# Mutating a nanobody against a Bacteroidota rhodanese-like protein

## The target and its site

The target was a rhodanese-like domain-containing protein from Bacteroidota, and the chain used may represent a single domain of it.

Target sequence: MSILKKLFGVKVTDYNQLIKNGAIIIDVRTSGEYNSGHISGSTNVPLDKIKSKIKKIENLKKPVIFCCASGMRSGQATSIAKSRGVDAYNGGDWSGLKRKINN

The binder was a nanobody (VHH), numbered here sequentially rather than by an antibody scheme.

Starting sequence: EVQLQESGGGLVQAGGSLRLSCAASGRTSDIYAQGWFRQAPGKEREFVAEIAHDDSITYYADSVKGRFTISRDNAKNTVYLQMNSLKPEDTAVYYCAAILRDKTRPTYWGQGTQVTVSS

This is the structural model for those sequences.
């Protein structure tokens, strides 16, 4: 499937390669949601705090994978980060992302 | 494509209640989750609540927990936000949002509905 998607111009994000290249995972759910279960090694920055933390995120100079419960909040975080020049990716729901990276 | 139409905004006194509706049309079977965001004058758009379509699990911003309830009527393709114990700081334009199962598609937004809570 991945080779066919590349042949037809469909973008396929390789989260494992991003992590190898130093990407960090930021979970933008509330702290209560994060504490109930999350990807090991991810950092919690609730969506409403993303703009106040964006300069710190920029200064990491690393790719950033955002995740949340469904992809909705992480889509917003990705858009905010991209507007500041961050190499940002919407990782979607955190449990689906966890399965893709299989750590 | 998905289109979202909000309704139910208005002026209400502090302590009062409103119910917002968000009717979805188009490729509604492809929706993974629907939710609500709000934006007050001079502030950033903030998350309020969301409901997942498959299991109806709900999530809430801390500022609205216990006061707001999101629910879904599958037959009408409509999501509701019941807002109780309203405070002046709840004054904002409320936007309905939807995200599809195909994550390469953008978030879809409604036009917004104004909620004004007077003291």
């Amino acid at each position: 499937m991945s080779i066919l998607k590349k042949l037809f111009g469909v973008k396929v994000t390789d989260y494992n390669q991003l992590i190898k290249n130093g990407a960090i995972i930021i979970d933008v759910r509330t702290s209560g949601e994060y504490n109930s279960g999350h990807i090991s090694g991810s950092t919690n920055v609730p969506l409403d705090k993303i703009k106040s933390k964006i300069k710190k995120i920029e200064n990491l100079k690393k790719p950033v994978i955002f995740c949340c419960a469904s992809g909705m909040r992480s889509g917003q975080a990705t858009s905010i980060a991209k507007s500041r020049g961050v190499d940002a990716y919407n990782g979607g729901d955190w449990s689906g992302l966890k399965r893709k990276i299989n750590n | 494509e998905v289109q979202l139409q909000e309704s139910g905004g208005g002026l209400v006194q502090a302590g009062g209640s409103l119910r917002l509706s968000c009717a979805a049309s188009g490729r509604t079977s492809d929706i993974y989750a629907q939710g609500w965001f709000r934006q007050a004058p001079g502030k950033e758009r903030e998350f309020v609540a969301e409901i997942a379509h498959d299991d109806s699990i709900t999530y809430y911003a801390d500022s609205v927990k216990g006061r707001f309830t999101i629910s879904r009527d599958n037959a009408k393709n409509t999501v509701y936000l019941q807002m109780n114990s309203l405070k002046p700081e709840d004054t904002a334009v409320y936007y309905c949002a939807a995200i599809l199962r195909d994550k390469t598609r953008p978030t879809y937004w409604g036009q917004g509905t104004q909620v004004t809570v007077s003291s």

The site centred on the target's loop residues Ala69, Ser70 and Gly71 and the helical Met72, Arg73 and Gln76, with Glu33, Lys51 and the stretch from Asn90 to Asp93 around them. The starting nanobody met it with all three CDRs and with the framework residues Phe37, Glu44, Phe47 and Trp109.

Each step tested a mutation on the best design so far, called the template. All structures, and all verdicts on binding, were computed rather than measured.

## Step 1: Y32D

Y32D, in CDR1, made the modelled interaction much weaker. Tyr32 had rested against the target's Ser70, whereas aspartate held no consistent contact. The short side chain probably could not replace the ring, and its charge may have been unwelcome near the target's Asp93.

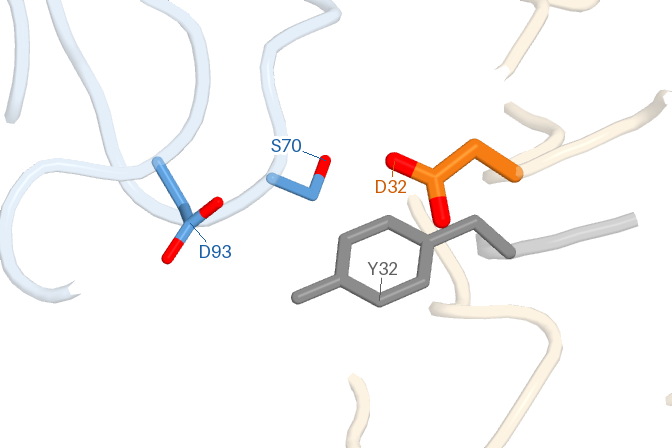
Y32D near the target's Ser70 and Asp93, with the old side chain in gray, the new one in orange and target residues in blue. In every panel, a dashed line is a polar contact in that particular model; the text goes by what most predictions agree on, which may be fewer bonds.

## Step 2: G35A

With G35A, also in CDR1, the modelled interaction weakened sharply. Gly35 had only grazed the target's Met72, and the variant could not be placed reliably on the target. Even a methyl group may have taken up room that the methionine needed.

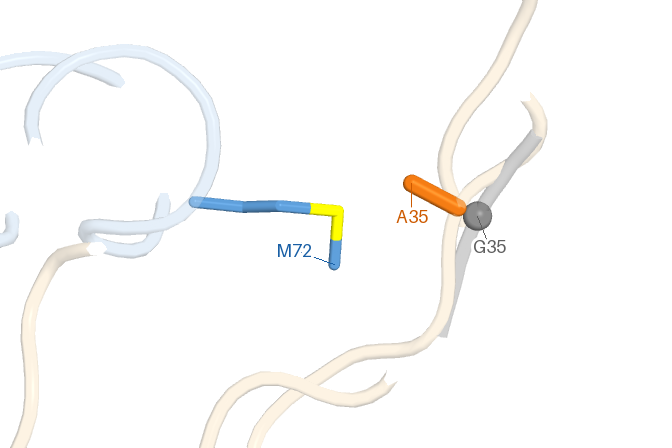
G35A laid onto the earlier pose, beside the target's Met72.

## Step 3: E50Q

The CDR2 mutation E50Q left the modelled interaction far weaker. Glu50 had formed a hydrogen bond with the target's Ser70 and a salt bridge with its Arg73, but glutamine gave no dependable binding arrangement. Because glutamine keeps the shape while removing the charge, the carboxylate appeared to matter.

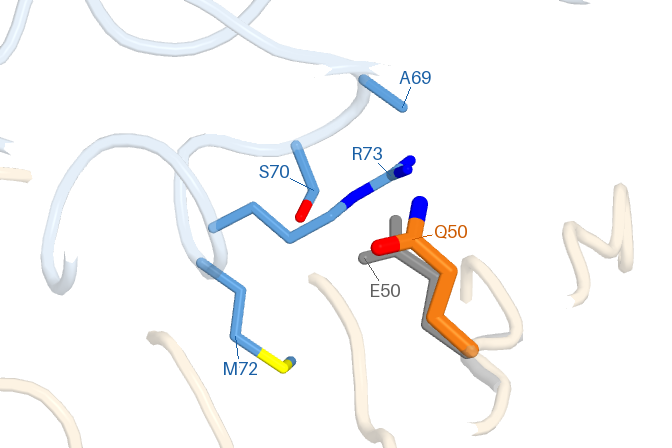
E50Q laid onto the earlier pose, with the target's Ala69, Ser70, Met72 and Arg73.

## Step 4: A97W

A97W, in CDR3, greatly weakened the modelled interaction. Ala97 had lain against the target's Met72, and with tryptophan the position of the nanobody became uncertain. Although aromatic rings often pair well with methionine, there was probably no space for one here.

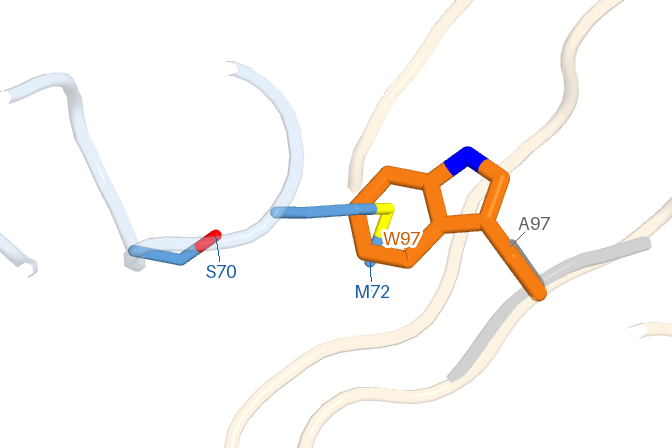
A97W laid onto the earlier pose, near the target's Ser70 and Met72.

## Step 5: E50S

The modelled interaction was much weaker with E50S. No convincing complex replaced the one in which Glu50 had bonded to the target's Ser70 and Arg73. Serine can form hydrogen bonds, but it offers neither the reach nor the charge of glutamate.

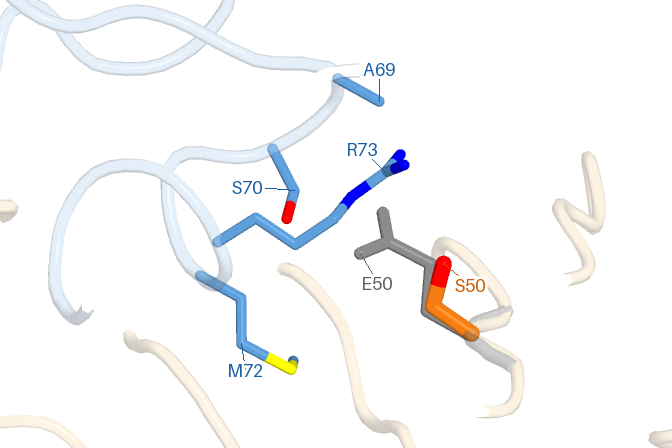
E50S laid onto the earlier pose, with the target's Ala69, Ser70, Met72 and Arg73.

## Step 6: A97Y

A97Y weakened the modelled interaction severely. Where alanine had fitted against the target's Met72, tyrosine left the nanobody without a well-defined placement. A single ring, like the double ring of tryptophan, seemed too bulky.

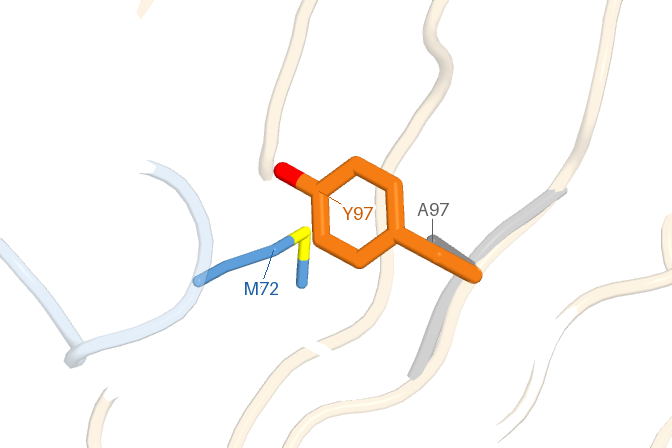
A97Y laid onto the earlier pose, beside the target's Met72.

## Step 7: I99L

I99L, in CDR3, made the modelled interaction weaker. Leucine touched the target's Gly71 and Met72 just as isoleucine had. Elsewhere, the binder's Tyr32 gained a hydrogen bond to Asp93 and its Tyr59 lost contact with Glu33. These exchanges did not clearly explain the decline.

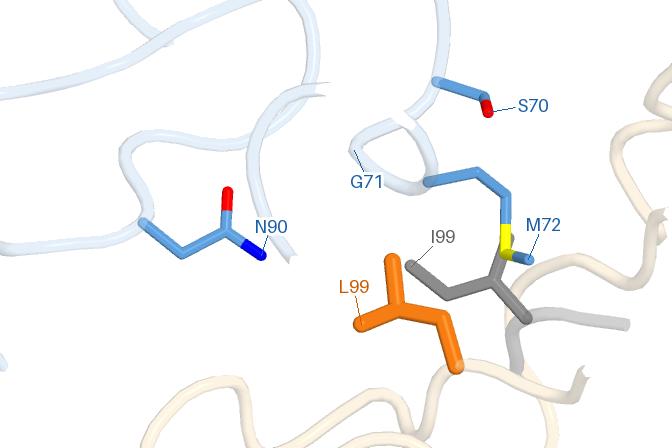
I99L with the target's Ser70, Gly71, Met72 and Asn90.

## Step 8: R105L

R105L, in CDR3, made the modelled interaction stronger, and the variant became the template. Neither arginine nor leucine made a lasting contact with the target, so the interface offered no explanation. Removing a positive charge may have suited this lysine-rich target, or the loop may have been affected indirectly.

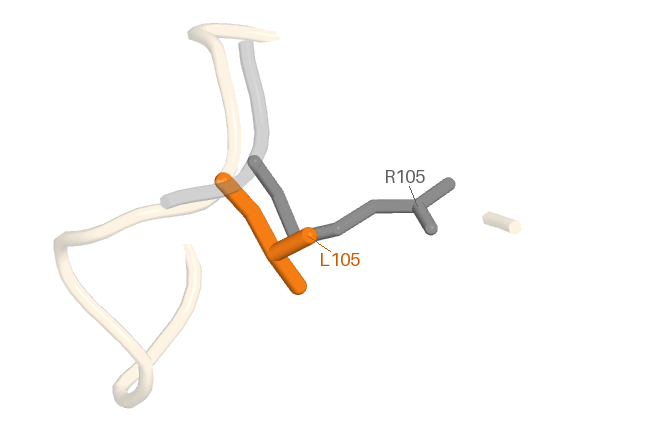
R105L, with no target residue close enough to be drawn.

## Step 9: I99L

On the R105L template, I99L weakened the modelled interaction. Ile99 had covered the target's Ser70, Gly71 and Met72, while leucine kept only Gly71. The binder's Tyr32 traded its packing on Ser70 for a hydrogen bond to Asp93, its Lys103 gave up a salt bridge with Asp93 and touched Gly91, and its Ala33 reached Met72. Both leucine results suggested that isoleucine, which branches closer to the backbone, fitted this surface better.

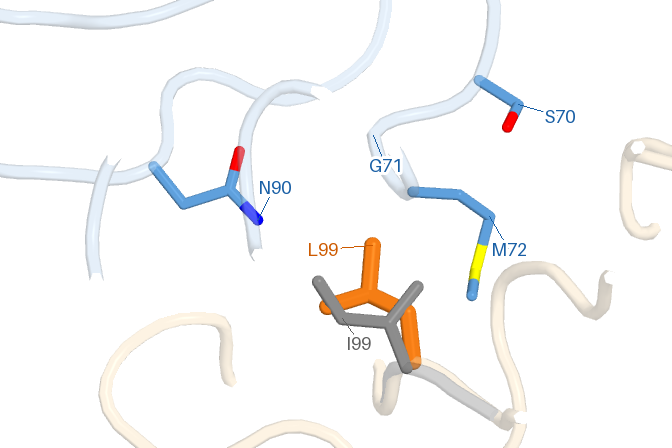
I99L with the target's Ser70, Gly71, Met72 and Asn90, the old binder laid onto the new pose.

## Step 10: A97L

A97L produced a much weaker modelled interaction. Leucine pressed against the target's Met72, which alanine only brushed in this template, so closer contact brought no benefit. Together with the aromatic variants, this pointed to a limit on size at position 97.

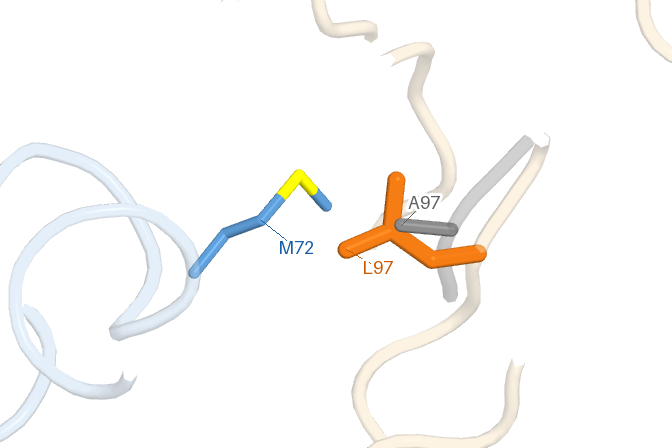
A97L beside the target's Met72.

## Step 11: K103R

The modelled interaction became weaker with K103R, in CDR3. Arginine preserved both the hydrogen bond to the target's Ser70 backbone and the salt bridge with Asp93, but it also came close to the target's Lys100. Repulsion between these like charges may have contributed in this template, as may the loss of contact between the binder's Tyr59 and Glu33.

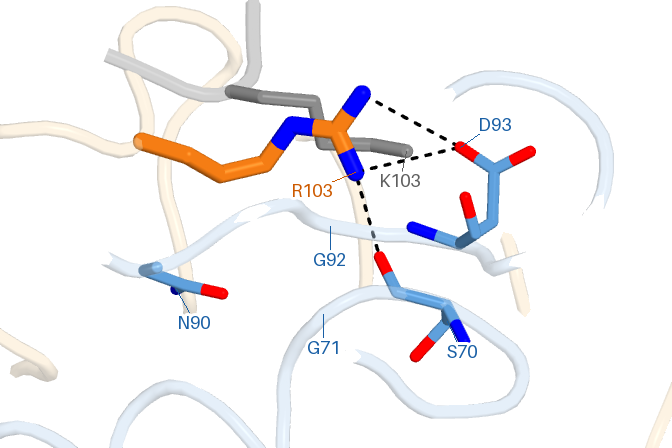
K103R with the target's Ser70, Gly71, Asn90, Gly92 and Asp93.

## Step 12: E50N

E50N caused a large weakening of the modelled interaction. Glutamate had linked the target's Ser70 and Arg73, whereas the shorter, neutral asparagine gave no trustworthy complex. As with glutamine and serine, polarity without charge appeared insufficient.

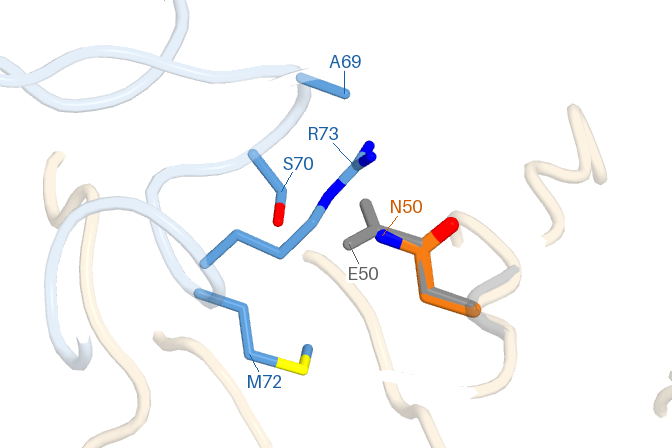
E50N laid onto the earlier pose, with the target's Ala69, Ser70, Met72 and Arg73.

## Step 13: K103G

K103G left the modelled interaction essentially unchanged, and lysine was retained. The bonds to the target's Ser70 and Asp93 disappeared, and the glycine backbone hydrogen-bonded to its Thr13 instead. The binder's Tyr32 also bonded to Asp93 and its Ala33 met Ser70 and Met72, while its Tyr59 left Glu33. The new contacts plausibly offset the lost ones.

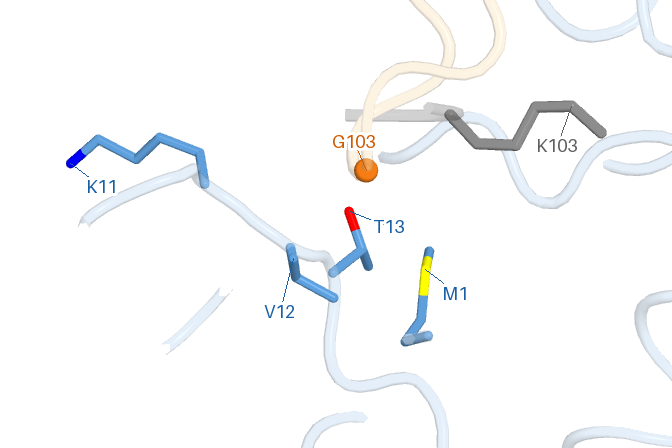
K103G with the target's Met1, Lys11, Val12 and Thr13, the old binder laid onto the new pose.

## Step 14: A52K

A52K, in CDR2, strengthened the modelled interaction and joined R105L in the template. Alanine had made no persistent contact, but lysine hydrogen-bonded to the backbone of the target's Ala69 and lay against Ser70. Its length and terminal amine probably let it reach a loop that alanine could not. The binder's Tyr32 gained a hydrogen bond to Asp93, its Lys103 exchanged the Asp93 salt bridge for contact with Gly92, and its Tyr59 lost Glu33.

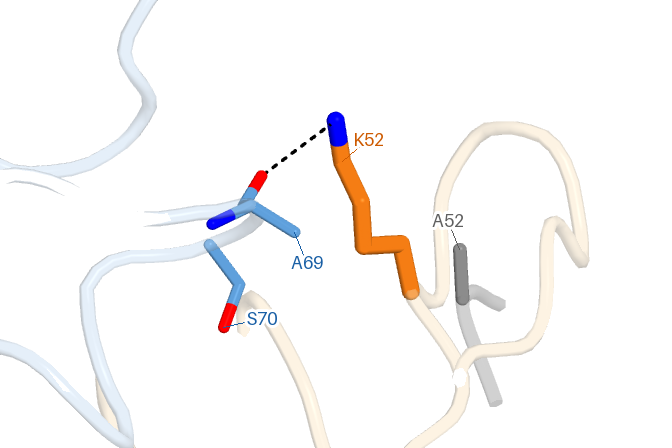
A52K with the target's Ala69 and Ser70.

## Step 15: D102S

D102S, in CDR3, made no appreciable difference to the modelled interaction and was not kept. Neither side chain engaged the target consistently. The binder's Tyr59, Lys103 and Leu105 picked up contacts with Glu33, Val12 and Asn90, respectively, while its Tyr32, Lys52 and Ala97 lost contacts with Asp93, Ser70 and Met72. These shifts apparently balanced.

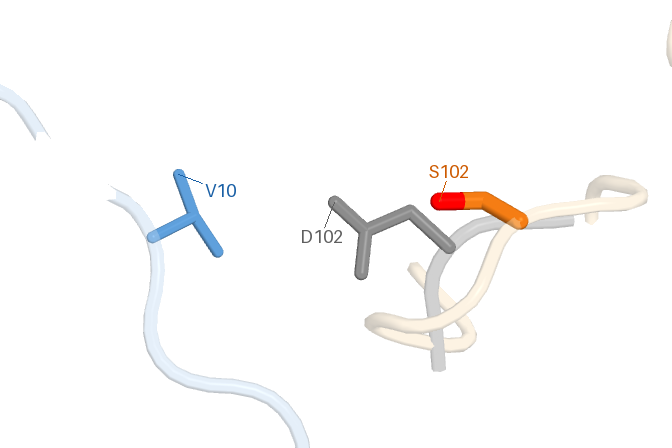
D102S near the target's Val10.

## Step 16: Y59S

The modelled interaction grew stronger with Y59S, in CDR2, and the mutation was carried forward with R105L and A52K. Tyrosine had leaned on the target's Ala69, whereas serine only skimmed Glu33, Ala69 and Arg73. The gains lay in the binder's CDR3, where Lys103 reached Asn90 and Thr107 formed a hydrogen bond with Gln76. Removing the ring may have let the nanobody settle more favorably.

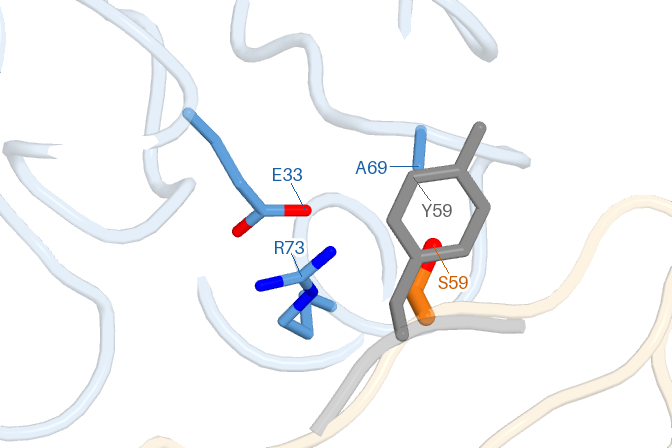
Y59S with the target's Glu33, Ala69 and Arg73.

## Step 17: K103R

On the R105L/A52K/Y59S template, K103R left the modelled interaction about as strong as before, and lysine stayed. Lys103 had lain along the target's Gly71, Asn90 and Gly92, while arginine bonded to the Ser70 backbone and formed a salt bridge with Asp93. Unlike in step 11, no close approach to the target's Lys100 appeared, which may explain why arginine was tolerated.

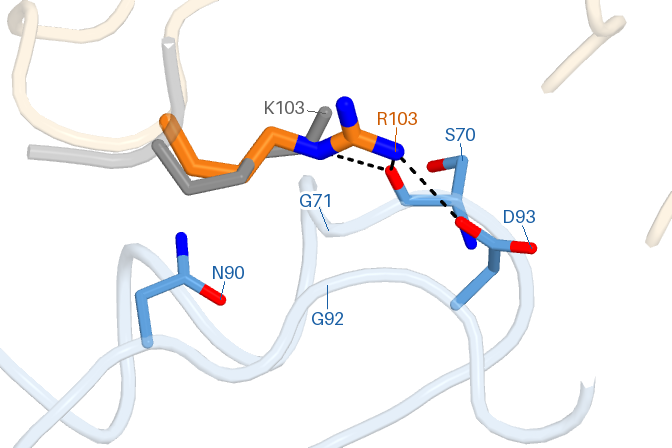
K103R with the target's Ser70, Gly71, Asn90, Gly92 and Asp93.

## Step 18: K103G

On the same template, K103G made the modelled interaction far weaker. Of the lysine's contacts with the target's Gly71, Asn90 and Gly92, only a faint touch on Asn90 remained. The binder's Tyr32 and Ile99 lost their packing on Ser70 and its Ala97 lost Met72, although its Glu50 gained packing on Ser70. The Thr13 bonds of step 13 did not appear, so little seemed to compensate for the missing side chain.

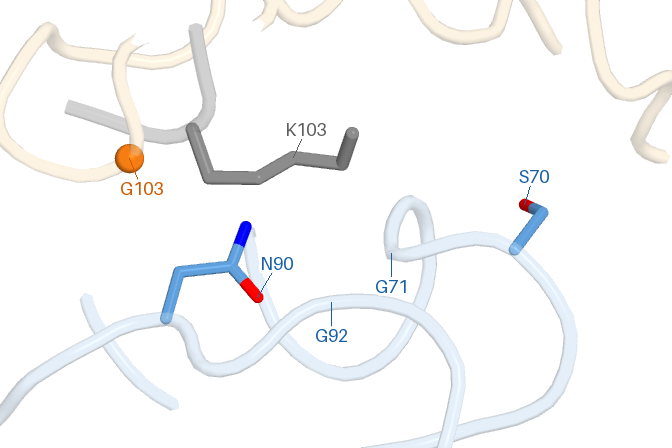
K103G with the target's Ser70, Gly71, Asn90 and Gly92.

## Step 19: Y32H

With Y32H the modelled interaction held roughly level, and the template kept tyrosine. Histidine preserved the packing on the target's Ser70 and the hydrogen bond to Asp93, and added a bond to the Ser70 backbone, while the binder's Glu50 lost contact with Met72. Unlike aspartate, a ring able to donate a hydrogen bond seemed an adequate substitute.

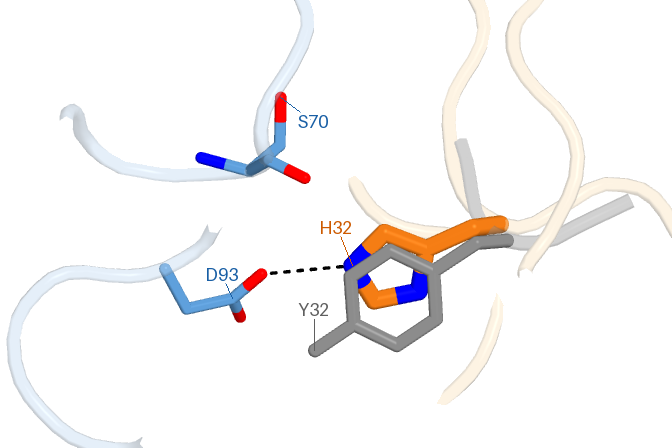
Y32H with the target's Ser70 and Asp93.

## The resulting design

The best design was R105L/A52K/Y59S. Its modelled interaction was much stronger than that of the starting nanobody, and its interface was predicted with confidence.

Final sequence: EVQLQESGGGLVQAGGSLRLSCAASGRTSDIYAQGWFRQAPGKEREFVAEIKHDDSITSYADSVKGRFTISRDNAKNTVYLQMNSLKPEDTAVYYCAAILRDKTLPTYWGQGTQVTVSS

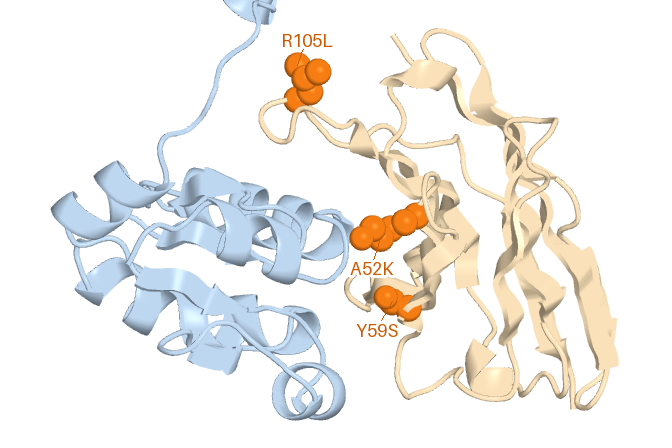
The final complex, with the target in pale blue, the binder in pale orange and the side chains that differ from the start as orange spheres.

## What the target wants from a binder

The predictions favored a close fit around the target's Ser70, Gly71 and Met72. On the binder, this meant glycine at 35, alanine at 97 and isoleucine at 99. Framework residues completed the surface, though none of them was varied: Phe37 met Met72 and Gln76, Trp109 met Gln76, Phe47 met Arg73, and Glu44 met Lys51.

At the binder's polar positions, the predictions favored tyrosine or histidine at 32, spanning Ser70 and Asp93, and glutamate at 50. Glu50 kept its hydrogen bond to Ser70 in the final model, although its original salt bridge with Arg73 was no longer evident. Lysine suited position 52, where it ultimately lay against Ser70 and formed a salt bridge with Asp93. Position 103 came to need a long side chain, with lysine the safer choice across templates. Serine was preferred to tyrosine at 59, a change accompanied by the bond from the binder's Thr107 to Gln76, and leucine was preferred to arginine at 105 despite making no direct contact.

The predictions argued against added bulk at binder positions 35 and 97, leucine at 99, neutral replacements for Glu50 and aspartate at 32. They also argued against glycine at 103 once Lys52 and Ser59 were in place, showing that a mutation tolerated on one template could be costly on another.